# Fitting a minibinder to a polar face of a DinB family protein

A protein surface lined with histidines and charged side chains poses an awkward chemical problem. Those groups are already comfortable in water, and a binder that covers them has to replace the hydrogen bonds it takes away while finding some nonpolar surface to bury. Our site, on a DinB family protein from Desulfovibrio, is of this kind: mostly helical, with histidines, acids and a methionine, and loops around them.

The target sequence: MDLKKGQDIIEGFDALLHATDPALAHVRVTSGAWTLTEIVGHLVDSAANNHQRFARLISGNLEQFPPYEAENFVMVQQYDGCDFAEMANFWRQYNWLLMHIMQIIPANALENIWQRPDGPKSLRTLIEGYFEHIQMHSDHYRERMQQIAEDRK

The starting design, a 70-residue minibinder: QLTPAERAILSAKSRYERFKAAMAALKKAKGGGSSADDAAEIRDAIYRILDADDDGAAAELIRLLRRIQQ

A model of the two together, with the target as the first chain:
Amino acid sequence: MDLKKGQDIIEGFDALLHATDPALAHVRVTSGAWTLTEIVGHLVDSAANNHQRFARLISGNLEQFPPYEAENFVMVQQYDGCDFAEMANFWRQYNWLLMHIMQIIPANALENIWQRPDGPKSLRTLIEGYFEHIQMHSDHYRERMQQIAEDRK
Amino acid sequence: QLTPAERAILSAKSRYERFKAAMAALKKAKGGGSSADDAAEIRDAIYRILDADDDGAAAELIRLLRRIQQ
């Protein structure tokens, strides 16, 4: 499987995290909005859930895997209480592990199926969706940085 | 009927394509009535809908965007 695009997405978000002023990482622009630290925490949750899906799908089809509610997870885990630099470093290192796991997947295992209630998803499609989710939240993060900068002016 | 943006949301083959279509539609709708705070809340609602990315996500996005345009 060609992982070059996914690697570029991970490196692009890592660069964005390194460019972040930590003093701004806990700003909440409105009561319903995630802080920059909470966006990173949500991406850690995504990495953790997909880590377990990848591991299971390498060995065969996956019949059941519990869904998770992203907003509730961010709130109950109190990600905004975490140190931003430590969260960013953990996210980066976790994705290096996931890159290793994805690189070693045998070609035939990519077609193994997660039998979701909302319809089947192959390991190949799950991996593609994993990177697209990071790209979506990279855009989310950039927009939040702009909102924080505009609110302080 | 469906706008070009709504057709793009319905026909998208990936979550990221659907996300881009929804954000483009929001940008066009912002002109006459939205505050910066309202736009932020609407964007966060789009992210929440797409995080779930279930069979109803496209319809839910269209309902959200139509509500903004009223």
């Amino acid at each position: 499987m060609d992982l070059k695009k996914g690697q570029d997405i991970i490196e692009g978000f890592d660069a964005l995290l390194h460019a972040t002023d930590p003093a701004l990482a806990h700003v909440r622009v409105t009561s319903g909005a995630w802080t920059l630290t909470e966006i990173v925490g949500h991406l850690v949750d995504s990495a953790a859930n997909n880590h377990q899906r990848f591991a299971r799908l390498i060995s065969g089809n996956l019949e059941q895997f519990p869904p998770y509610e992203a907003e509730n997870f961010v709130m109950v885990q109190q990600y905004d209480g975490c140190d931003f630099a430590e969260m960013a470093n953990f996210w980066r290192q976790y994705n290096w592990l996931l890159m290793h796991i994805m690189q070693i997947i045998p070609a035939n295992a990519l077609e193994n199926i997660w039998q979701r209630p909302d319809g089947p998803k192959s390991l190949r499609t799950l991996i593609e969706g994993y990177f697209e989710h990071i790209q979506m939240h990279s855009d989310h993060y950039r927009e939040r940085m702009q909102q924080i900068a505009e609110d302080r002016k | 009927q469906l706008t070009p943006a709504e057709r793009a949301i319905l026909s998208a083959k990936s979550r990221y394509e659907r996300f881009k279509a929804a954000m483009a539609a929001l940008k066009k709708a912002k002109g006459g009535g939205s505050s910066a705070d309202d736009a932020a809340e609407i964007r966060d609602a789009i992210y929440r809908i797409l995080d779930a990315d279930d069979d109803g996500a496209a319809a839910e996005l269209i309902r959200l965007l139509r509500r903004i345009q009223q």

Every structure here is computed, and every effect on binding is a model's estimate, with nothing measured. Each mutant makes one change to the baseline, meaning the best design so far.

## 1. Aspartate 51 to valine

Asp51, in the binder's third helix, hydrogen-bonds to the target's His42, His133 and His137, and also rests against His42. With valine in its place, the modelled interaction gets much weaker, and the model cannot place the binder reliably. Valine has no side-chain atoms that can hydrogen-bond, so it probably leaves the histidines without a partner.

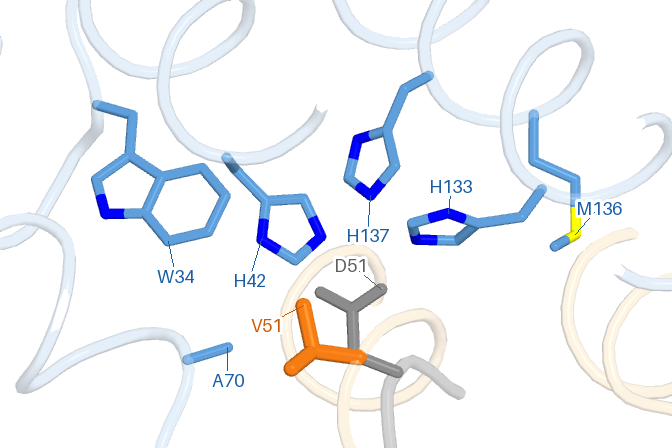
Aspartate 51 to valine, with the old side chain in gray, the new one in orange and target residues, including His42, His133 and His137, in blue. In every panel, a dashed line is a polar contact in that particular model; some don't hold up in repeat predictions, and the text doesn't count them.

## 2. Aspartate 51 to leucine

Leucine branches at the same carbon as aspartate, but offers methyl groups where Asp51 presents oxygens to the target's histidines. This change is predicted to impair binding severely, again with no trustworthy arrangement of the complex. A similar outline is apparently no substitute for the carboxylate's chemistry.

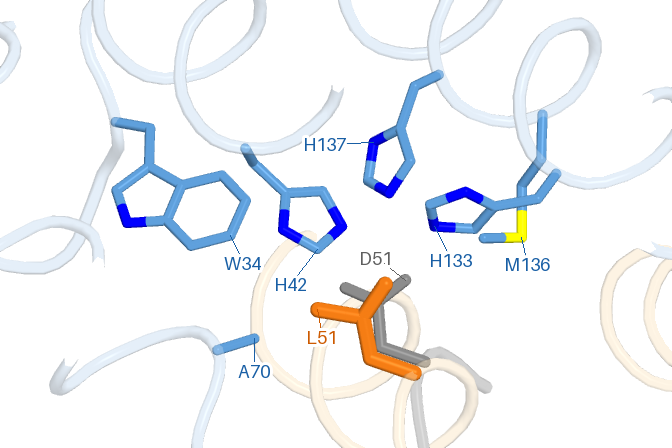
Aspartate 51 to leucine, shown with the target's His42, His133 and His137.

## 3. Tyrosine 47 to glutamine

One helical turn away, the binder's Tyr47 lies against the target's Met136, His137 and His140, and hydrogen-bonds to Glu143 and the backbone of His140. The glutamine mutant is expected to be a weaker binder, and its position on the target is uncertain. Glutamine can still hydrogen-bond, but it likely lacks the reach and broad face of the aromatic side chain.

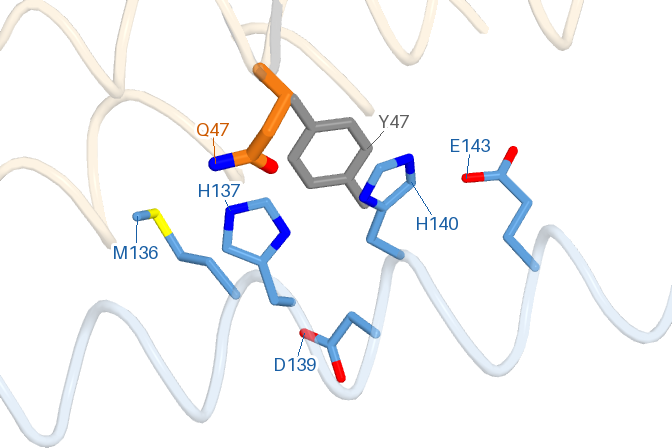
Tyrosine 47 to glutamine, near the target's Met136, His137, His140 and Glu143.

## 4. Arginine 15 to phenylalanine

In the binder's second helix, Arg15 leans on the target's His133 and Met136. Phenylalanine makes the modelled interaction weaker and leaves no dependable binding geometry to inspect. A rigid ring may fit poorly where a flexible chain can bend, and it also removes a positive charge near the target's Glu132.

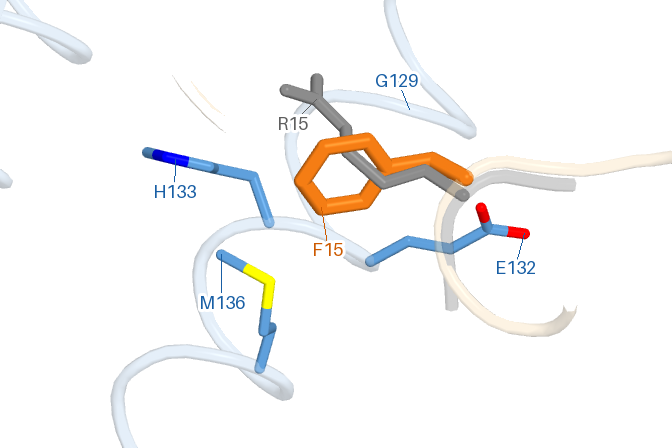
Arginine 15 to phenylalanine, with the target's Gly129, Glu132, His133 and Met136.

## 5. Proline 4 to glutamate

Pro4 sits in the binder's first helix and has no lasting contact with the target. Replacing it with glutamate is predicted to improve binding, so this mutant becomes the baseline. Glu4 makes no steady contact either, leaving the gain unexplained by the interface. Glutamate often suits the start of a helix, so an effect on the binder's own fold is possible.

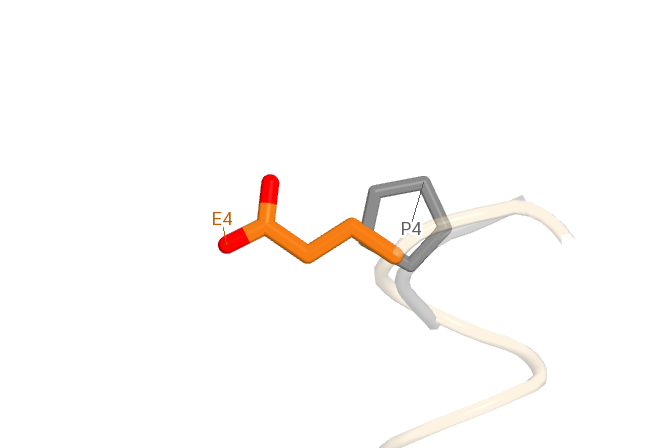
Proline 4 to glutamate, with no target residue near enough to draw.

## 6. Arginine 48 to histidine

Arg48, on the binder's third helix, lies against the target's Glu71 and forms a salt bridge with it. With histidine, the modelled interaction is about as strong as before, and the baseline keeps arginine.

His48 hydrogen-bonds to Glu71 and touches both it and Trp34. Elsewhere, the binder's Asp44 gains a hydrogen bond to the Trp34 backbone, and its Asp53 engages the target's Arg116 and Lys121. The original salt bridge seems replaceable when other polar contacts are available.

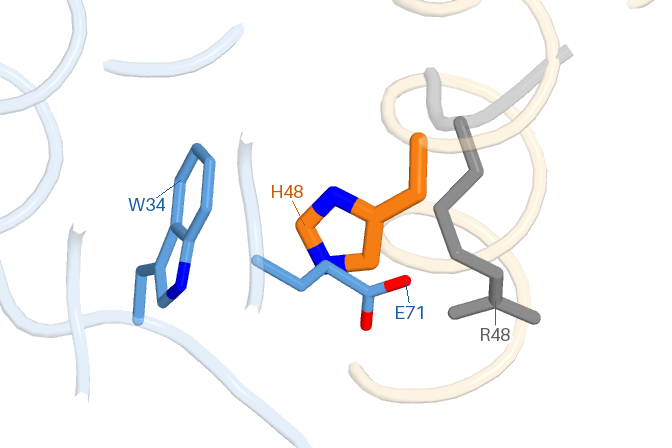
Arginine 48 to histidine, beside the target's Trp34 and Glu71.

## 7. Leucine 50 to alanine

The binder's Leu50, also in the third helix, nestles against the target's Met136. Trimming it to alanine leaves predicted binding essentially unchanged, and the change is not kept.

Ala50 only grazes the methionine. The binder's Arg15 also loses touch with Met136, and its Phe19 with Asp139, but Asp51 now contacts Met136 and Asp53 pairs with the target's Lys121. These shifts may offset one another, or the leucine may simply contribute little.

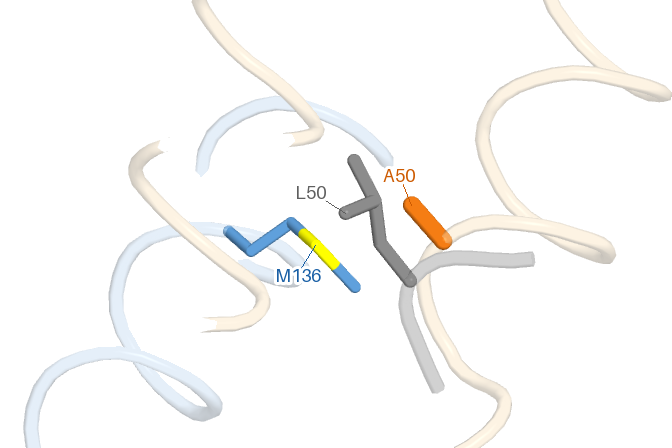
Leucine 50 to alanine, next to the target's Met136.

## 8. Tyrosine 16 to arginine

From the binder's second helix, Tyr16 spreads over the target's Glu132, Gln135, Met136 and Asp139, hydrogen-bonding to the last. The arginine mutant is expected to bind about equally well, so tyrosine stays.

Arg16 lies along Gln135 and forms a salt bridge with Asp139. Among the binder's other residues, Arg15 pairs with Glu132 and Asp44 bonds to the Trp34 backbone, while Phe19 loses Met136 and Asp139. Charge pairing on this acidic stretch plausibly makes up for the lost packing.

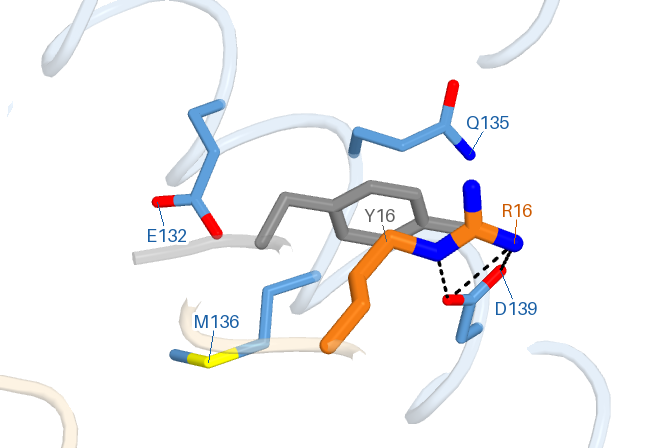
Tyrosine 16 to arginine, with the target's Glu132, Gln135, Met136 and Asp139.

## 9. Alanine 58 to valine

Ala58 belongs to the binder's fourth helix and makes no consistent contact with the target. With valine, the modelled interaction gets stronger, and Val58 joins Glu4 in the baseline.

Val58 also stays off the target, but the binder's nearby Asp53 gains a backbone hydrogen bond to Arg116 and a salt bridge with Lys121. Valine may help position that loop. However, the same contacts appear with histidine 48 without a predicted gain, so they are an incomplete explanation.

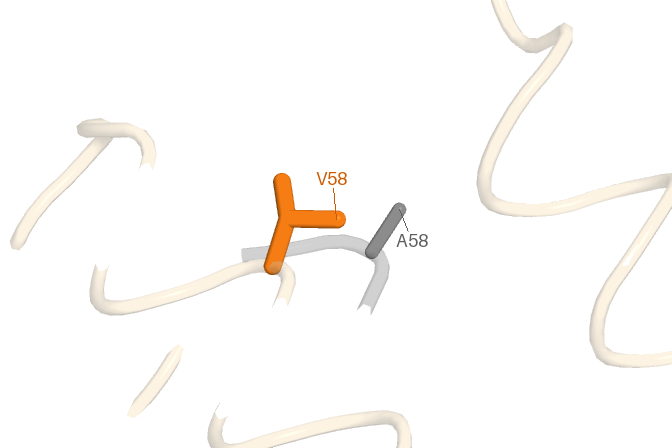
Alanine 58 to valine, with no target residue close enough to be shown.

## 10. Tyrosine 16 to alanine

This change cuts the binder's Tyr16 back to a methyl group, removing the ring that covers the target's Glu132, Gln135 and Met136 and the hydroxyl that bonds to Asp139. The result is expected to be a far weaker binder.

Ala16 reaches only Glu132. The binder's Phe19, Arg43 and Leu50 lose their packing against Asp139, Glu143 and Met136 respectively, though Asp44 gains contacts with Ala33 and His140. Unlike arginine, alanine offers Asp139 nothing in exchange for the ring, which probably accounts for the difference.

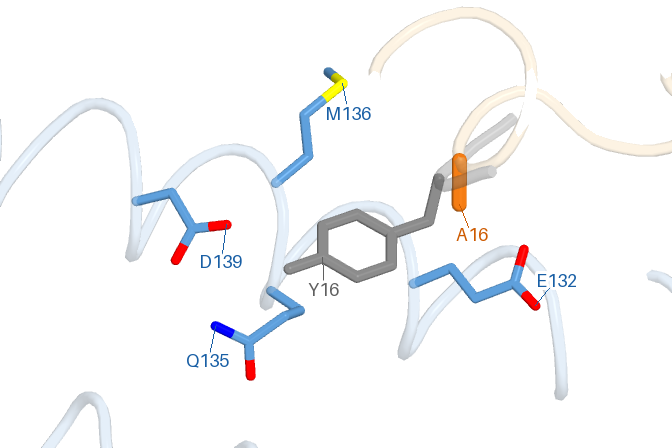
Tyrosine 16 to alanine, opposite the target's Glu132, Gln135, Met136 and Asp139.

## 11. Arginine 15 to proline

Here proline replaces the binder's Arg15, whose long side chain touches the target's His133 and Met136. Predicted binding suffers heavily, and the model settles on no convincing complex. Like phenylalanine, proline gives up arginine's charge and flexibility. It also lacks a backbone NH and may distort the second helix, which could explain the larger loss.

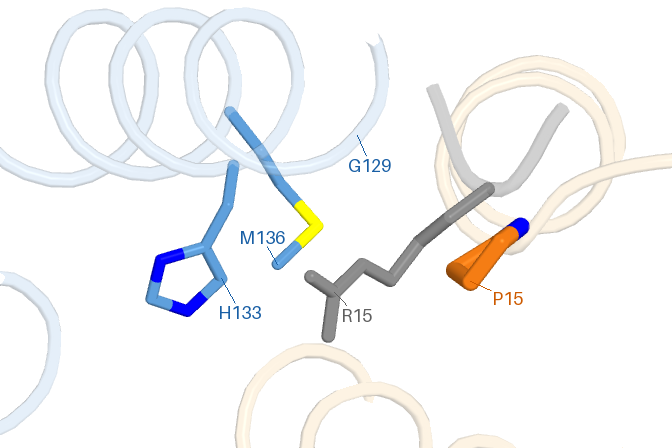
Arginine 15 to proline, near the target's Gly129, His133 and Met136.

## 12. Aspartate 51 to glycine

Glycine removes the side chain with which the binder's Asp51 hydrogen-bonds to the target's His42, His133 and His137. The modelled interaction gets far weaker, with no reliable placement of the binder. Glycine cannot crowd the site, though it may loosen the helix. The simplest reading of the valine, leucine and glycine mutants together is that the histidines need their polar partner.

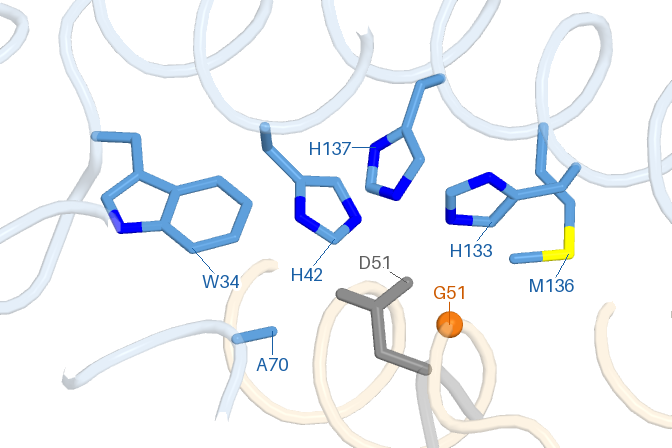
Aspartate 51 to glycine, facing the target's His42, His133 and His137.

## 13. Aspartate 53 to tyrosine

In the baseline, the binder's loop residue Asp53 forms a salt bridge with the target's Lys121, and its backbone hydrogen-bonds to Arg116. Tyrosine is predicted to impair binding greatly, and how the mutant would dock is unclear. A bulky, neutral ring cannot make the salt bridge, and it may also disturb the loop shape that presents the backbone to Arg116.

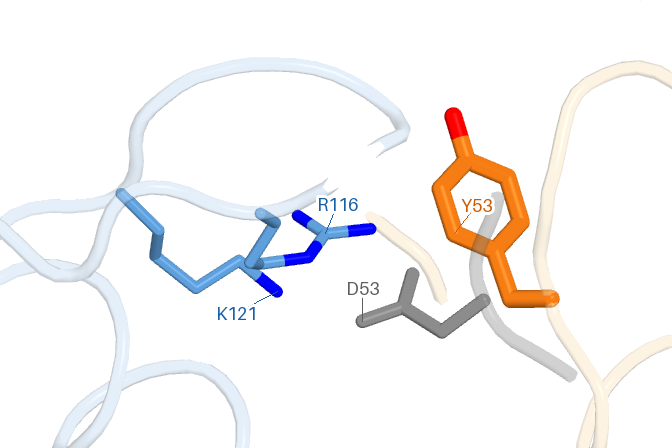
Aspartate 53 to tyrosine, with the target's Arg116 and Lys121.

## 14. Alanine 40 to isoleucine

Ala40, in the binder's third helix, just brushes the target's Gln147. The isoleucine mutant is expected to be a stronger binder and takes over as the baseline.

Ile40 fits against the target's Val29, Thr30 and Gln147. The binder's Asp44 gains a hydrogen bond to His140, while Tyr47 loses its bond to Glu143. The larger nonpolar side chain likely fills space between a target loop and helix that alanine leaves open.

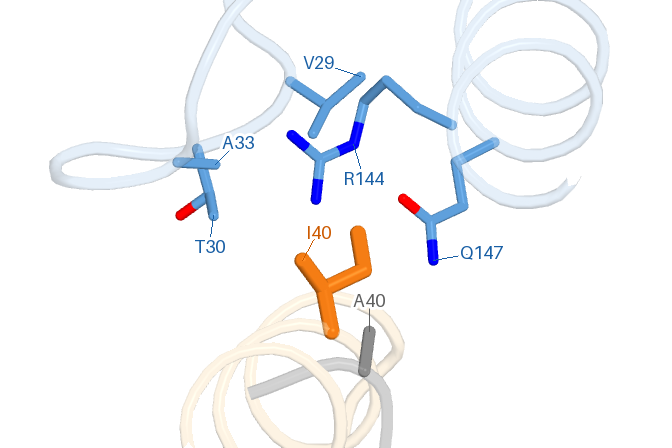
Alanine 40 to isoleucine, among the target's Val29, Thr30, Ala33, Arg144 and Gln147.

## 15. Alanine 57 to isoleucine

Ala57, beside Val58 in the binder's fourth helix, has no persistent contact with the target. Isoleucine here makes the modelled interaction weaker.

Ile57 gains no steady contact. The binder's Asp44 is no longer close to the like charge of the target's Glu143, which should if anything help, so the contacts do not explain the loss. The extra bulk may fit poorly within the binder itself.

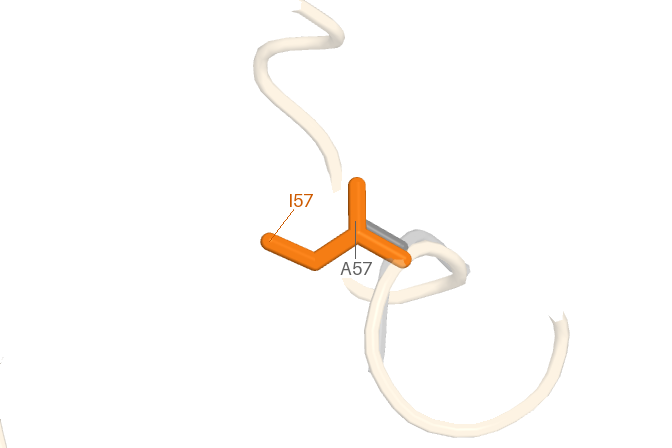
Alanine 57 to isoleucine, with no target residue within drawing range.

## 16. Alanine 59 to arginine

The binder's Ala59, further along that helix, likewise has no regular partner on the target. Arginine makes no appreciable difference to predicted binding, and the baseline stands.

Arg59 stays clear of the interface, which probably explains the tolerance. The binder's Tyr47 regains its hydrogen bond to the target's Glu143, and Asp44 is no longer close to that acid, with no evident benefit.

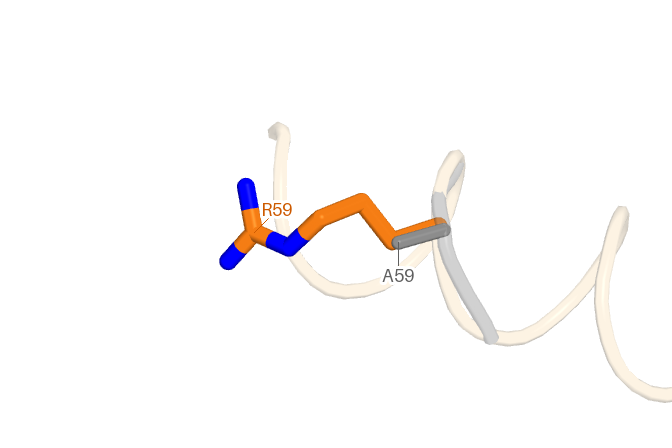
Alanine 59 to arginine, with no target residue nearby to display.

## 17. Tyrosine 16 to glutamine

Glutamine puts a neutral amide in place of the binder's Tyr16, which rests on the target's Glu132, Gln135 and Met136 and hydrogen-bonds to Asp139. This change is predicted to impair binding sharply.

Gln16 only skims those residues. The binder's Phe19 loses Met136 and Asp139, and Arg43 stops packing against Glu143. Arg15 gains a bond to the Gly129 backbone and pairs with Glu132. That pairing also occurs with arginine 16, so arginine's advantage probably lies in its own grip on Gln135 and Asp139.

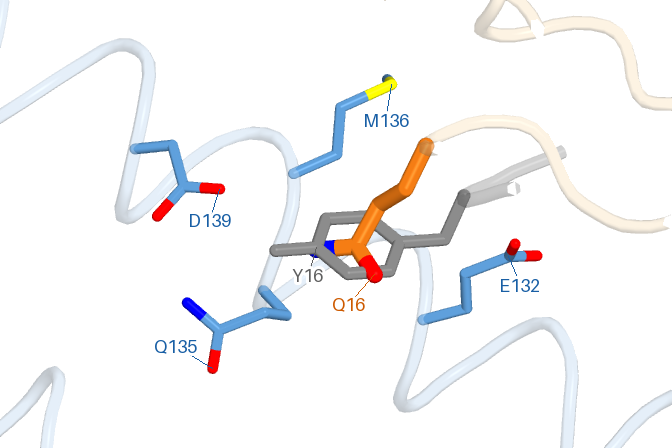
Tyrosine 16 to glutamine, alongside the target's Glu132, Gln135, Met136 and Asp139.

## The final design

The best design overall carries proline 4 to glutamate, alanine 58 to valine and alanine 40 to isoleucine. It is expected to be a much stronger binder than the starting design, and its interface is modelled with confidence.

Its sequence: QLTEAERAILSAKSRYERFKAAMAALKKAKGGGSSADDAIEIRDAIYRILDADDDGAVAELIRLLRRIQQ

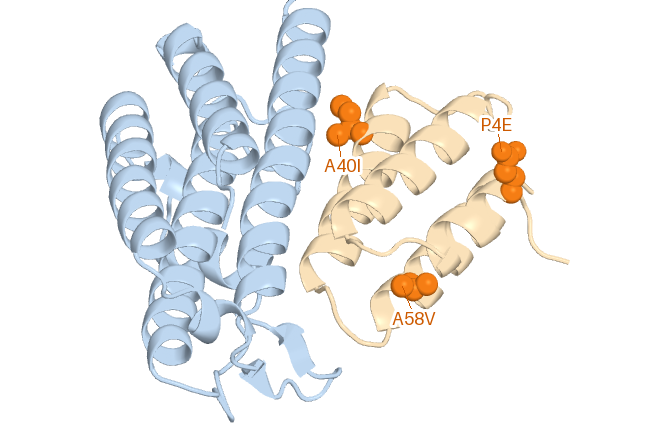
The whole final complex, with the target in pale blue, the binder in pale orange and the side chains that differ from the start as orange spheres.

## What this target wants from a binder

The predictions favor aspartate at binder position 51, hydrogen-bonding to the target's His42, His133 and His137, although no other polar residue is tested there. Around it, they favor tyrosine at 47 across Met136, His137 and His140, and arginine at 15 against His133 and Met136. Position 16 appears to need a long side chain that lies along Gln135 and bonds to Asp139, as tyrosine and arginine both do.

At the edges, the predictions favor aspartate at 53 opposite the target's Lys121 and Arg116, and the nonpolar bulk of isoleucine at 40 against Val29, Thr30 and Gln147. Histidine at 48, alanine at 50 and arginine at 59 are tolerated. Glutamate at 4 and valine at 58 improve predicted binding from outside the interface, for reasons that remain uncertain.

The changes to avoid, by these predictions, are nonpolar residues or glycine at 51, alanine or glutamine at 16, proline or phenylalanine at 15, glutamine at 47, tyrosine at 53 and isoleucine at 57. Overall, the models favor keeping partners for the target's histidines and charges, and adding nonpolar bulk where the target has room for it.